Client: The target is a DUF2283 domain-containing protein from a Chloroflexota bacterium: MMLIEYDPEADALYIRLTKDESGHGEVSHTRELDEQRRVDIGEADEVIGVEILWASQGFTLAGLPQRREIGEALNSLGTFASVS

The starting minibinder is: EEEEEEEEELEFVVAALEELSGGRFALFVDIRKKNGRRTFFGFADFDEDDEESLAEIRREIRSNPDLSPAEAEAILAAFEEALEAFEAERLLR

Structure prediction before any mutation:
Amino acid sequence: MMLIEYDPEADALYIRLTKDESGHGEVSHTRELDEQRRVDIGEADEVIGVEILWASQGFTLAGLPQRREIGEALNSLGTFASVS
Amino acid sequence: EEEEEEEEELEFVVAALEELSGGRFALFVDIRKKNGRRTFFGFADFDEDDEESLAEIRREIRSNPDLSPAEAEAILAAFEEALEAFEAERLLR
């Protein structure tokens, strides 16, 4: 299961890809995939979460784990105009 | 001149349960306050009989700092009703 949060004022989308929410404070570092996308990386080099800036403008899921599952969830919502 | 409580008043809430491919679900919650503040969040890629995921969903909604207890319980009631409707429809197929 993944958690999805969207801040319409910032136009920022966050997707948490792990189920461990309470003990989850183990983000080791953050990596920029590009100007729009940042990933939080855990100590085991796992993707913990993804932040997408100006999400309403369209974005890609390329390079993300669970890409198909993320894409299906976001498409079912219909809020984001262009998700690839 | 402290009227912040009235600004946090609920304008409306939309909770939508969507079925994904493979029989999994997404739950999306869109809350709008009268002061224009908006809270939007969701849970995706879970089974309706996955008790661990369902417990996590309930906990996240009940502990969300942008939700009053009344707002949280209204969302959870709608979610439970929607899950029951999906289960009933599956049994008829």

Consultant: Every structure and outcome here comes from comparing computed predictions, with nothing measured.

Client: What do the binder changes F28->G, R38->Y, F40->I and I57->V do? F28 lies against target I4, A73 and L77, and R38 grazes P8. F40 pairs backbones with target Y6 and touches L77, while I57 meets M1.

Consultant: They are predicted to impair binding severely. No reliable complex emerges. Removing one aromatic ring and replacing another may strip a hydrophobic patch, though the four changes cannot be separated.

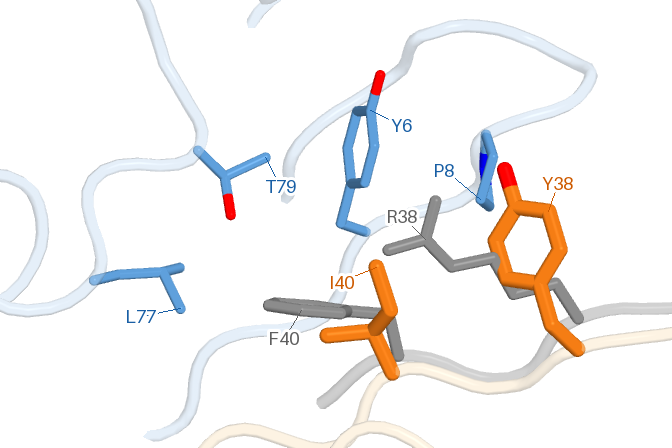
F40->I and R38->Y on the earlier pose near target Y6, P8, L77 and T79, with old side chains gray, new ones orange and target residues blue. In every panel, a dashed line is a polar contact in that particular model; the text goes by what most predictions agree on, which may be fewer bonds.

Client: What about F40->M with E60->Y? Helical E60 rests on target L3.

Consultant: This pair is predicted to be helpful and becomes the running best. M40 keeps the backbone bond to target Y6 and touches T79 instead of L77. Y60 retains target L3 and adds packing and a hydrogen bond with E5. Tyrosine plausibly suits this mixed greasy and acidic spot better than glutamate, but either change could be responsible.

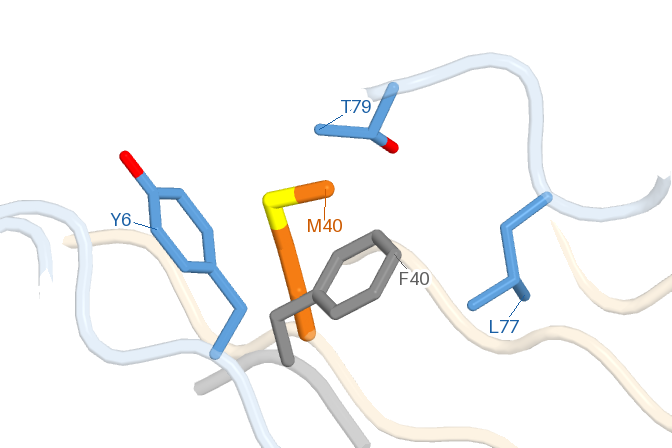
F40->M near target Y6, L77 and T79.

Client: From there, F41->H and A44->V? F41 covers target E5, and A44 sits against M2, bonded backbone to backbone.

Consultant: The pair is predicted to be very harmful, leaving no dependable pose. Branched valine may crowd the junction between the strands, or histidine may cover target E5 less well.

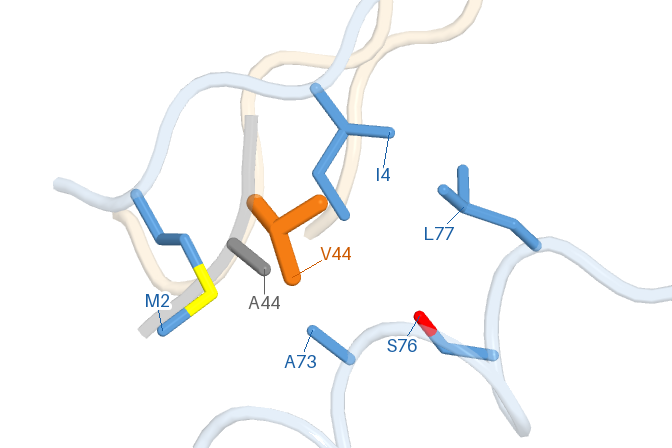
A44->V near target M2, I4, A73, S76 and L77.

Client: And S21->D, F28->W, F43->P and E56->K? S21 hydrogen-bonds to target E72, F28 touches L77, F43 spans M1 and L3, and E56 meets M1.

Consultant: These are predicted to impair binding greatly. The binder docks differently: D21 and K56 have no stable partners, W28 meets target A73, and P43 only brushes M1. Proline probably distorts the pairing strand, and aspartate could repel target E72.

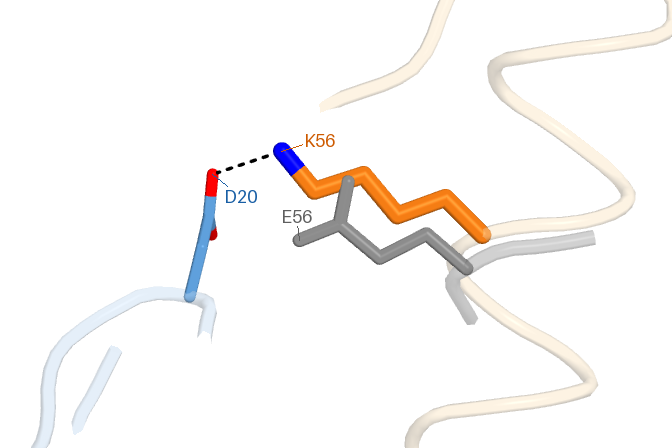
E56->K near target D20, with the old binder superposed on the new pose.

Client: How do S21->Y, A26->L, S53->M and E56->R fare? A26 has no steady partner, and S53, like E56, touches target M1.

Consultant: The combination is predicted to be harmful. L26 reaches target S76 and L77, and M53 and R56 stay on M1. But Y21 merely leans on target E72, and binder L20 loses that residue. The added packing may not repay serine's lost hydrogen bonds.

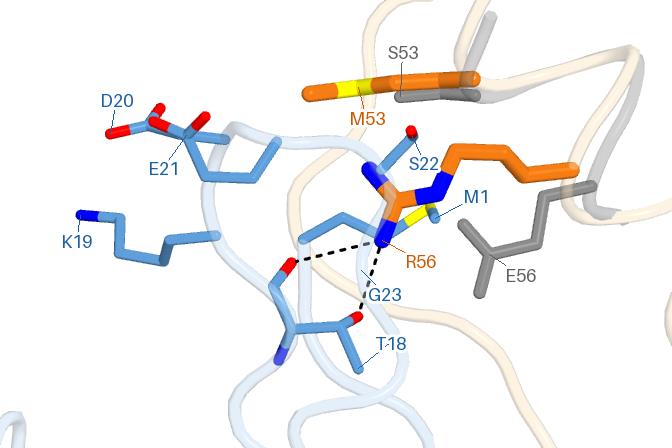
E56->R and S53->M near target M1 and the stretch from T18 to G23.

Client: Suppose A26->R comes with E52->N? Neither old residue holds a consistent target contact.

Consultant: That is predicted to impair binding badly. The complex becomes uncertain, which the old contacts do not explain. A long, charged arginine might fit poorly beside the target's helix.

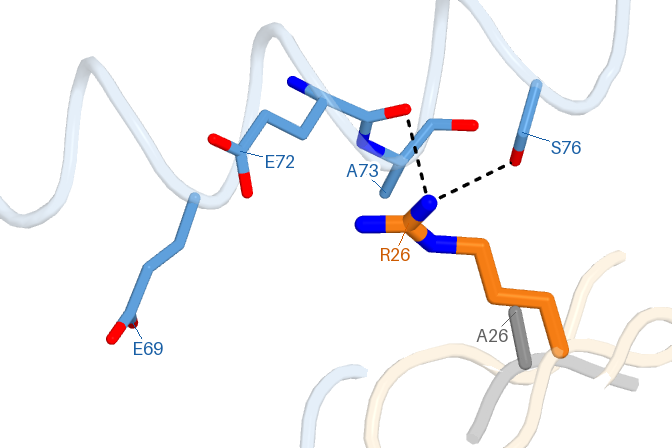
A26->R near target E69, E72, A73 and S76.

Client: What of F43->S and D50->S? F43 lies across target M1 and L3, and D50 forms a salt bridge with K19.

Consultant: Together they are predicted to be strongly harmful. No convincing pose remains. Serine is probably too small and polar to cover those two hydrophobic side chains, and the salt bridge is forfeited too.

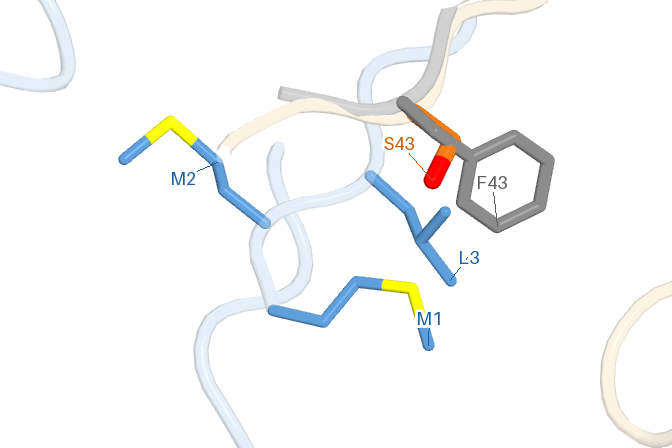
F43->S near target M1, M2 and L3.

Client: How about F12->I, R37->K, D45->G and E71->T? Only D45 reaches the target, grazing M1 and E69.

Consultant: This design is predicted to improve binding, so all four changes enter the running best. G45 still brushes target M1, K37 brushes E9, and binder F28 gains S76, while I12 and T71 have no steady partners. Removing an acid near target E69 may ease repulsion, though such faint contacts settle little.

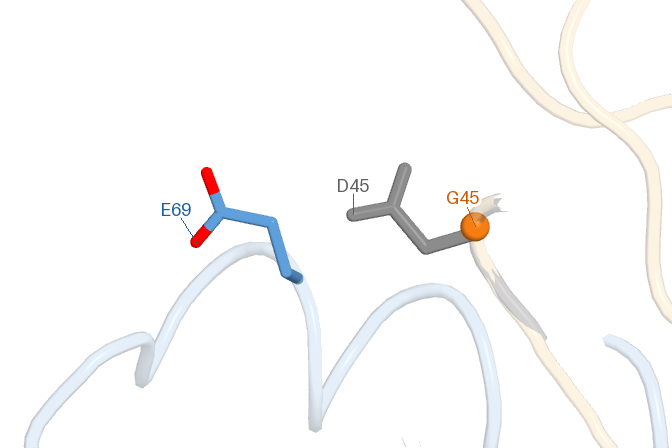
D45->G near target E69.

Client: Then E8->A and K34->R, two loop positions without steady target contacts?

Consultant: They are predicted to be harmless, with no real gain, so the running best stands. Neither new residue engages the target, which likely explains the indifference.

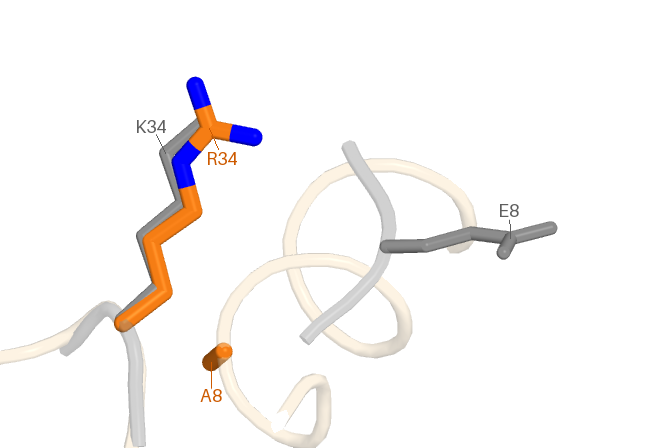
E8->A and K34->R, with the old binder superposed on the new pose and no target residue near enough to draw.

Client: What happens with A44->L and S53->I? A44 pairs with target M2, and S53 touches M1.

Consultant: The design is predicted to be markedly harmful. Yet L44 keeps its backbone bond and adds target I4, I70 and A73, while I53 stays on M1. Binder L20 and F28 also shift contacts. Leucine may wedge into a space suited to something smaller, so more contact need not mean a better fit.

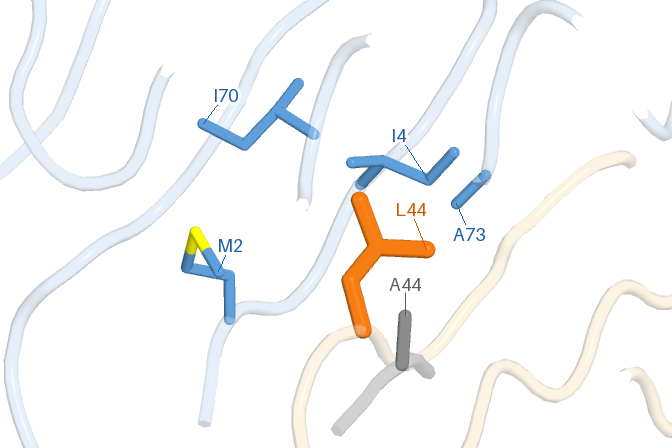
A44->L near target M2, I4, I70 and A73.

Client: And A44->G with E56->G? In the running best, E56 touches target M1 and D20 and hydrogen-bonds to the D20 backbone.

Consultant: This is predicted to impair binding sharply. G44 keeps the backbone bond but no longer nestles against target M2, and G56 loses its partners. Glycines could also loosen the binder's strand and helix.

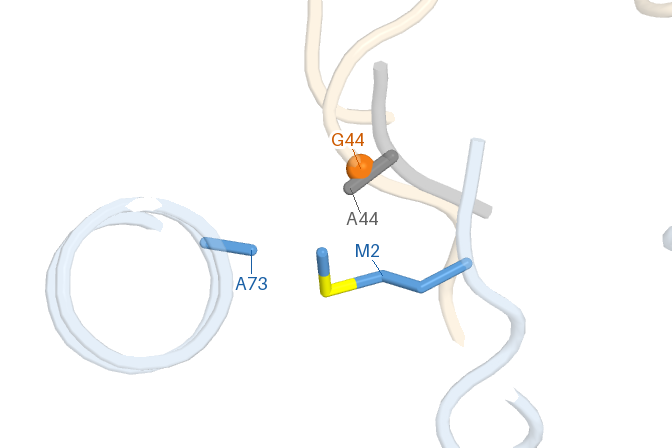
A44->G near target M2 and A73.

Client: Consider F46->M, D50->E, E56->L and I57->L. F46, E56 and I57 surround target M1, while D50 now has no stable partner.

Consultant: The set is predicted to be highly harmful. M46 and L56 still touch target M1, but L57 and binder S53 let go, and the bond to target D20 disappears. A new salt bridge from binder R24 to target E72 apparently cannot offset the looser enclosure of M1.

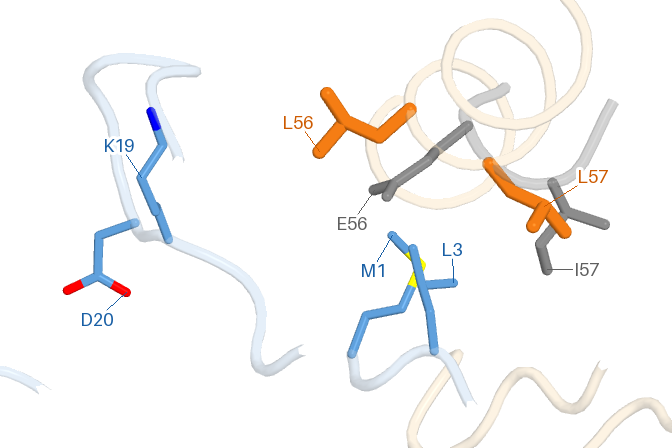
E56->L and I57->L near target M1, L3, K19 and D20.

Client: What about K37->R, M40->Y, A44->L and E52->D? K37 grazes target E9, M40 touches Y6, P8 and T79, A44 meets M2, and E52 sits near like-charged E21.

Consultant: These changes are predicted to impair binding. Y40 trades target P8 for L77 and hydrogen-bonds to T79, while R37 and D52 make no steady contact. L44 again reaches target I4, I70 and A73. Crowding there is a recurring suspect, so tyrosine itself may not be at fault.

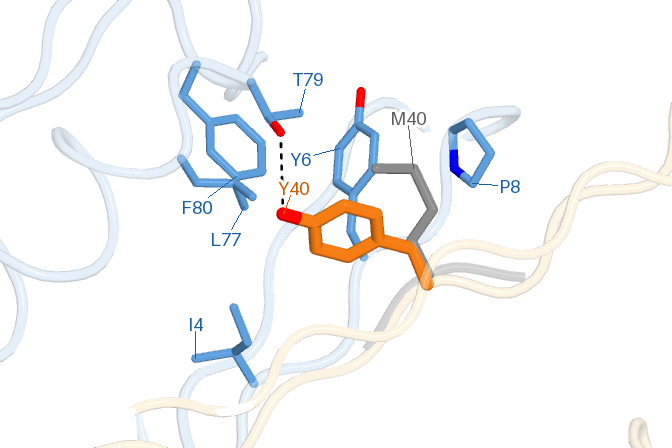
M40->Y near target I4, Y6, P8, L77, T79 and F80.

Client: And K37->M, F43->Y, F46->Y and I57->R? K37 skims target E9, the other three all touch M1, and F43 also covers L3.

Consultant: That is predicted to be severely harmful, and no trustworthy pose results. Two hydroxyls and a charge probably spoil the greasy surroundings of target M1.

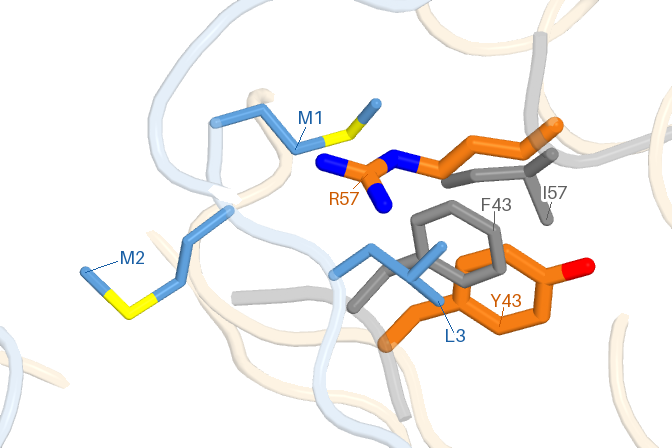
F43->Y and I57->R on the earlier pose near target M1, M2 and L3.

Client: How about M40->I, F41->Y, F43->M and D50->L? The first three line the pairing strand, against target Y6, E5 and L3 respectively, and D50 is unengaged.

Consultant: The group is predicted to impair binding heavily. The binder finds no clear placement. Three strand side chains change at once, possibly upsetting the fit. Both designs containing I40 lose their pose, though each has other changes.

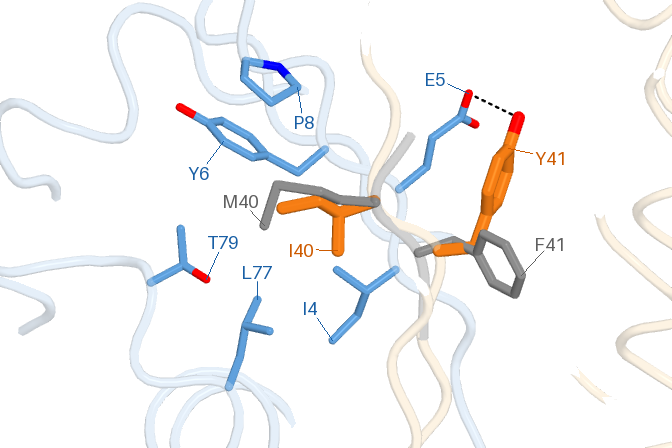
M40->I and F41->Y near target I4, E5, Y6, P8, L77 and T79.

Client: What of L20->K, R38->A, A44->I and R59->S? L20 rests on target E72, R38 on P8 and A44 on M2, while R59 grazes D20.

Consultant: This design is predicted to be very harmful. I44 keeps its backbone bond, but its side chain moves to target I4 and A73. K20 only skims target S76, A38 hardly reaches P8, and S59 loses contact. Binder S21 also loses its bonds to target E72, perhaps because the extra bulk at 44 displaces the binder.

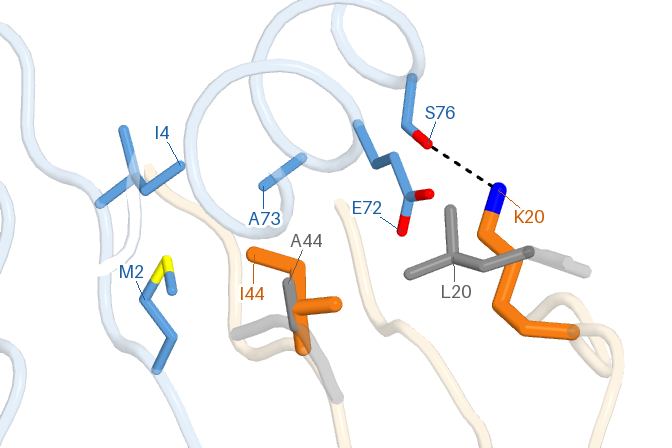
A44->I and L20->K near target M2, I4, E72, A73 and S76.

Client: Which design is best overall?

Consultant: The one carrying F12->I, R37->K, F40->M, D45->G, E60->Y and E71->T, which has a confidently modelled interface and is predicted to bind better than the start: EEEEEEEEELEIVVAALEELSGGRFALFVDIRKKNGKRTMFGFAGFDEDDEESLAEIRRYIRSNPDLSPATAEAILAAFEEALEAFEAERLLR

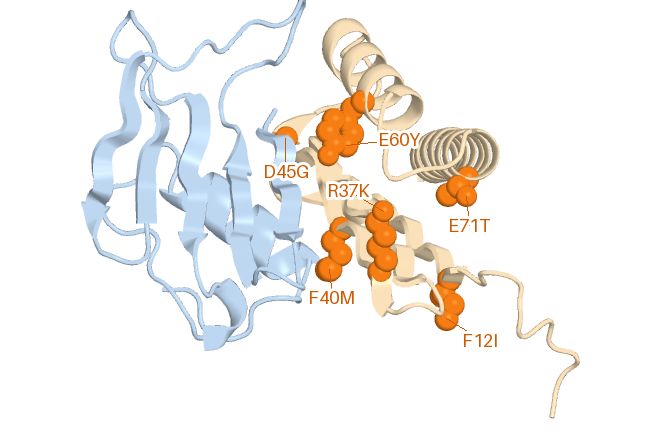
The whole final complex, with the target pale blue, the binder pale orange and side chains differing from the start as orange spheres.

Client: So what does this target want?

Consultant: The predictions favor a strand whose positions 40, 42 and 44 pair backbones with target Y6, I4 and M2. Alanine looks best at 44, since every design with something larger or smaller there loses ground, though always alongside other changes. Methionine suits 40, together with a tyrosine at 60 that reaches target L3 and E5, beside binder F41.

They also favor hydrophobic F43, F46 and I57 around target M1, with binder E56 bonding to the target's D20 backbone. Against the target's helix, they favor F28 on L77, L20 on E72, and a small hydrogen-bonding serine at 21.

They argue against proline in the pairing strand, polar replacements for the hydrophobic residues around target M1, bulk added just to gain contacts and, more tentatively, an acid facing target E69.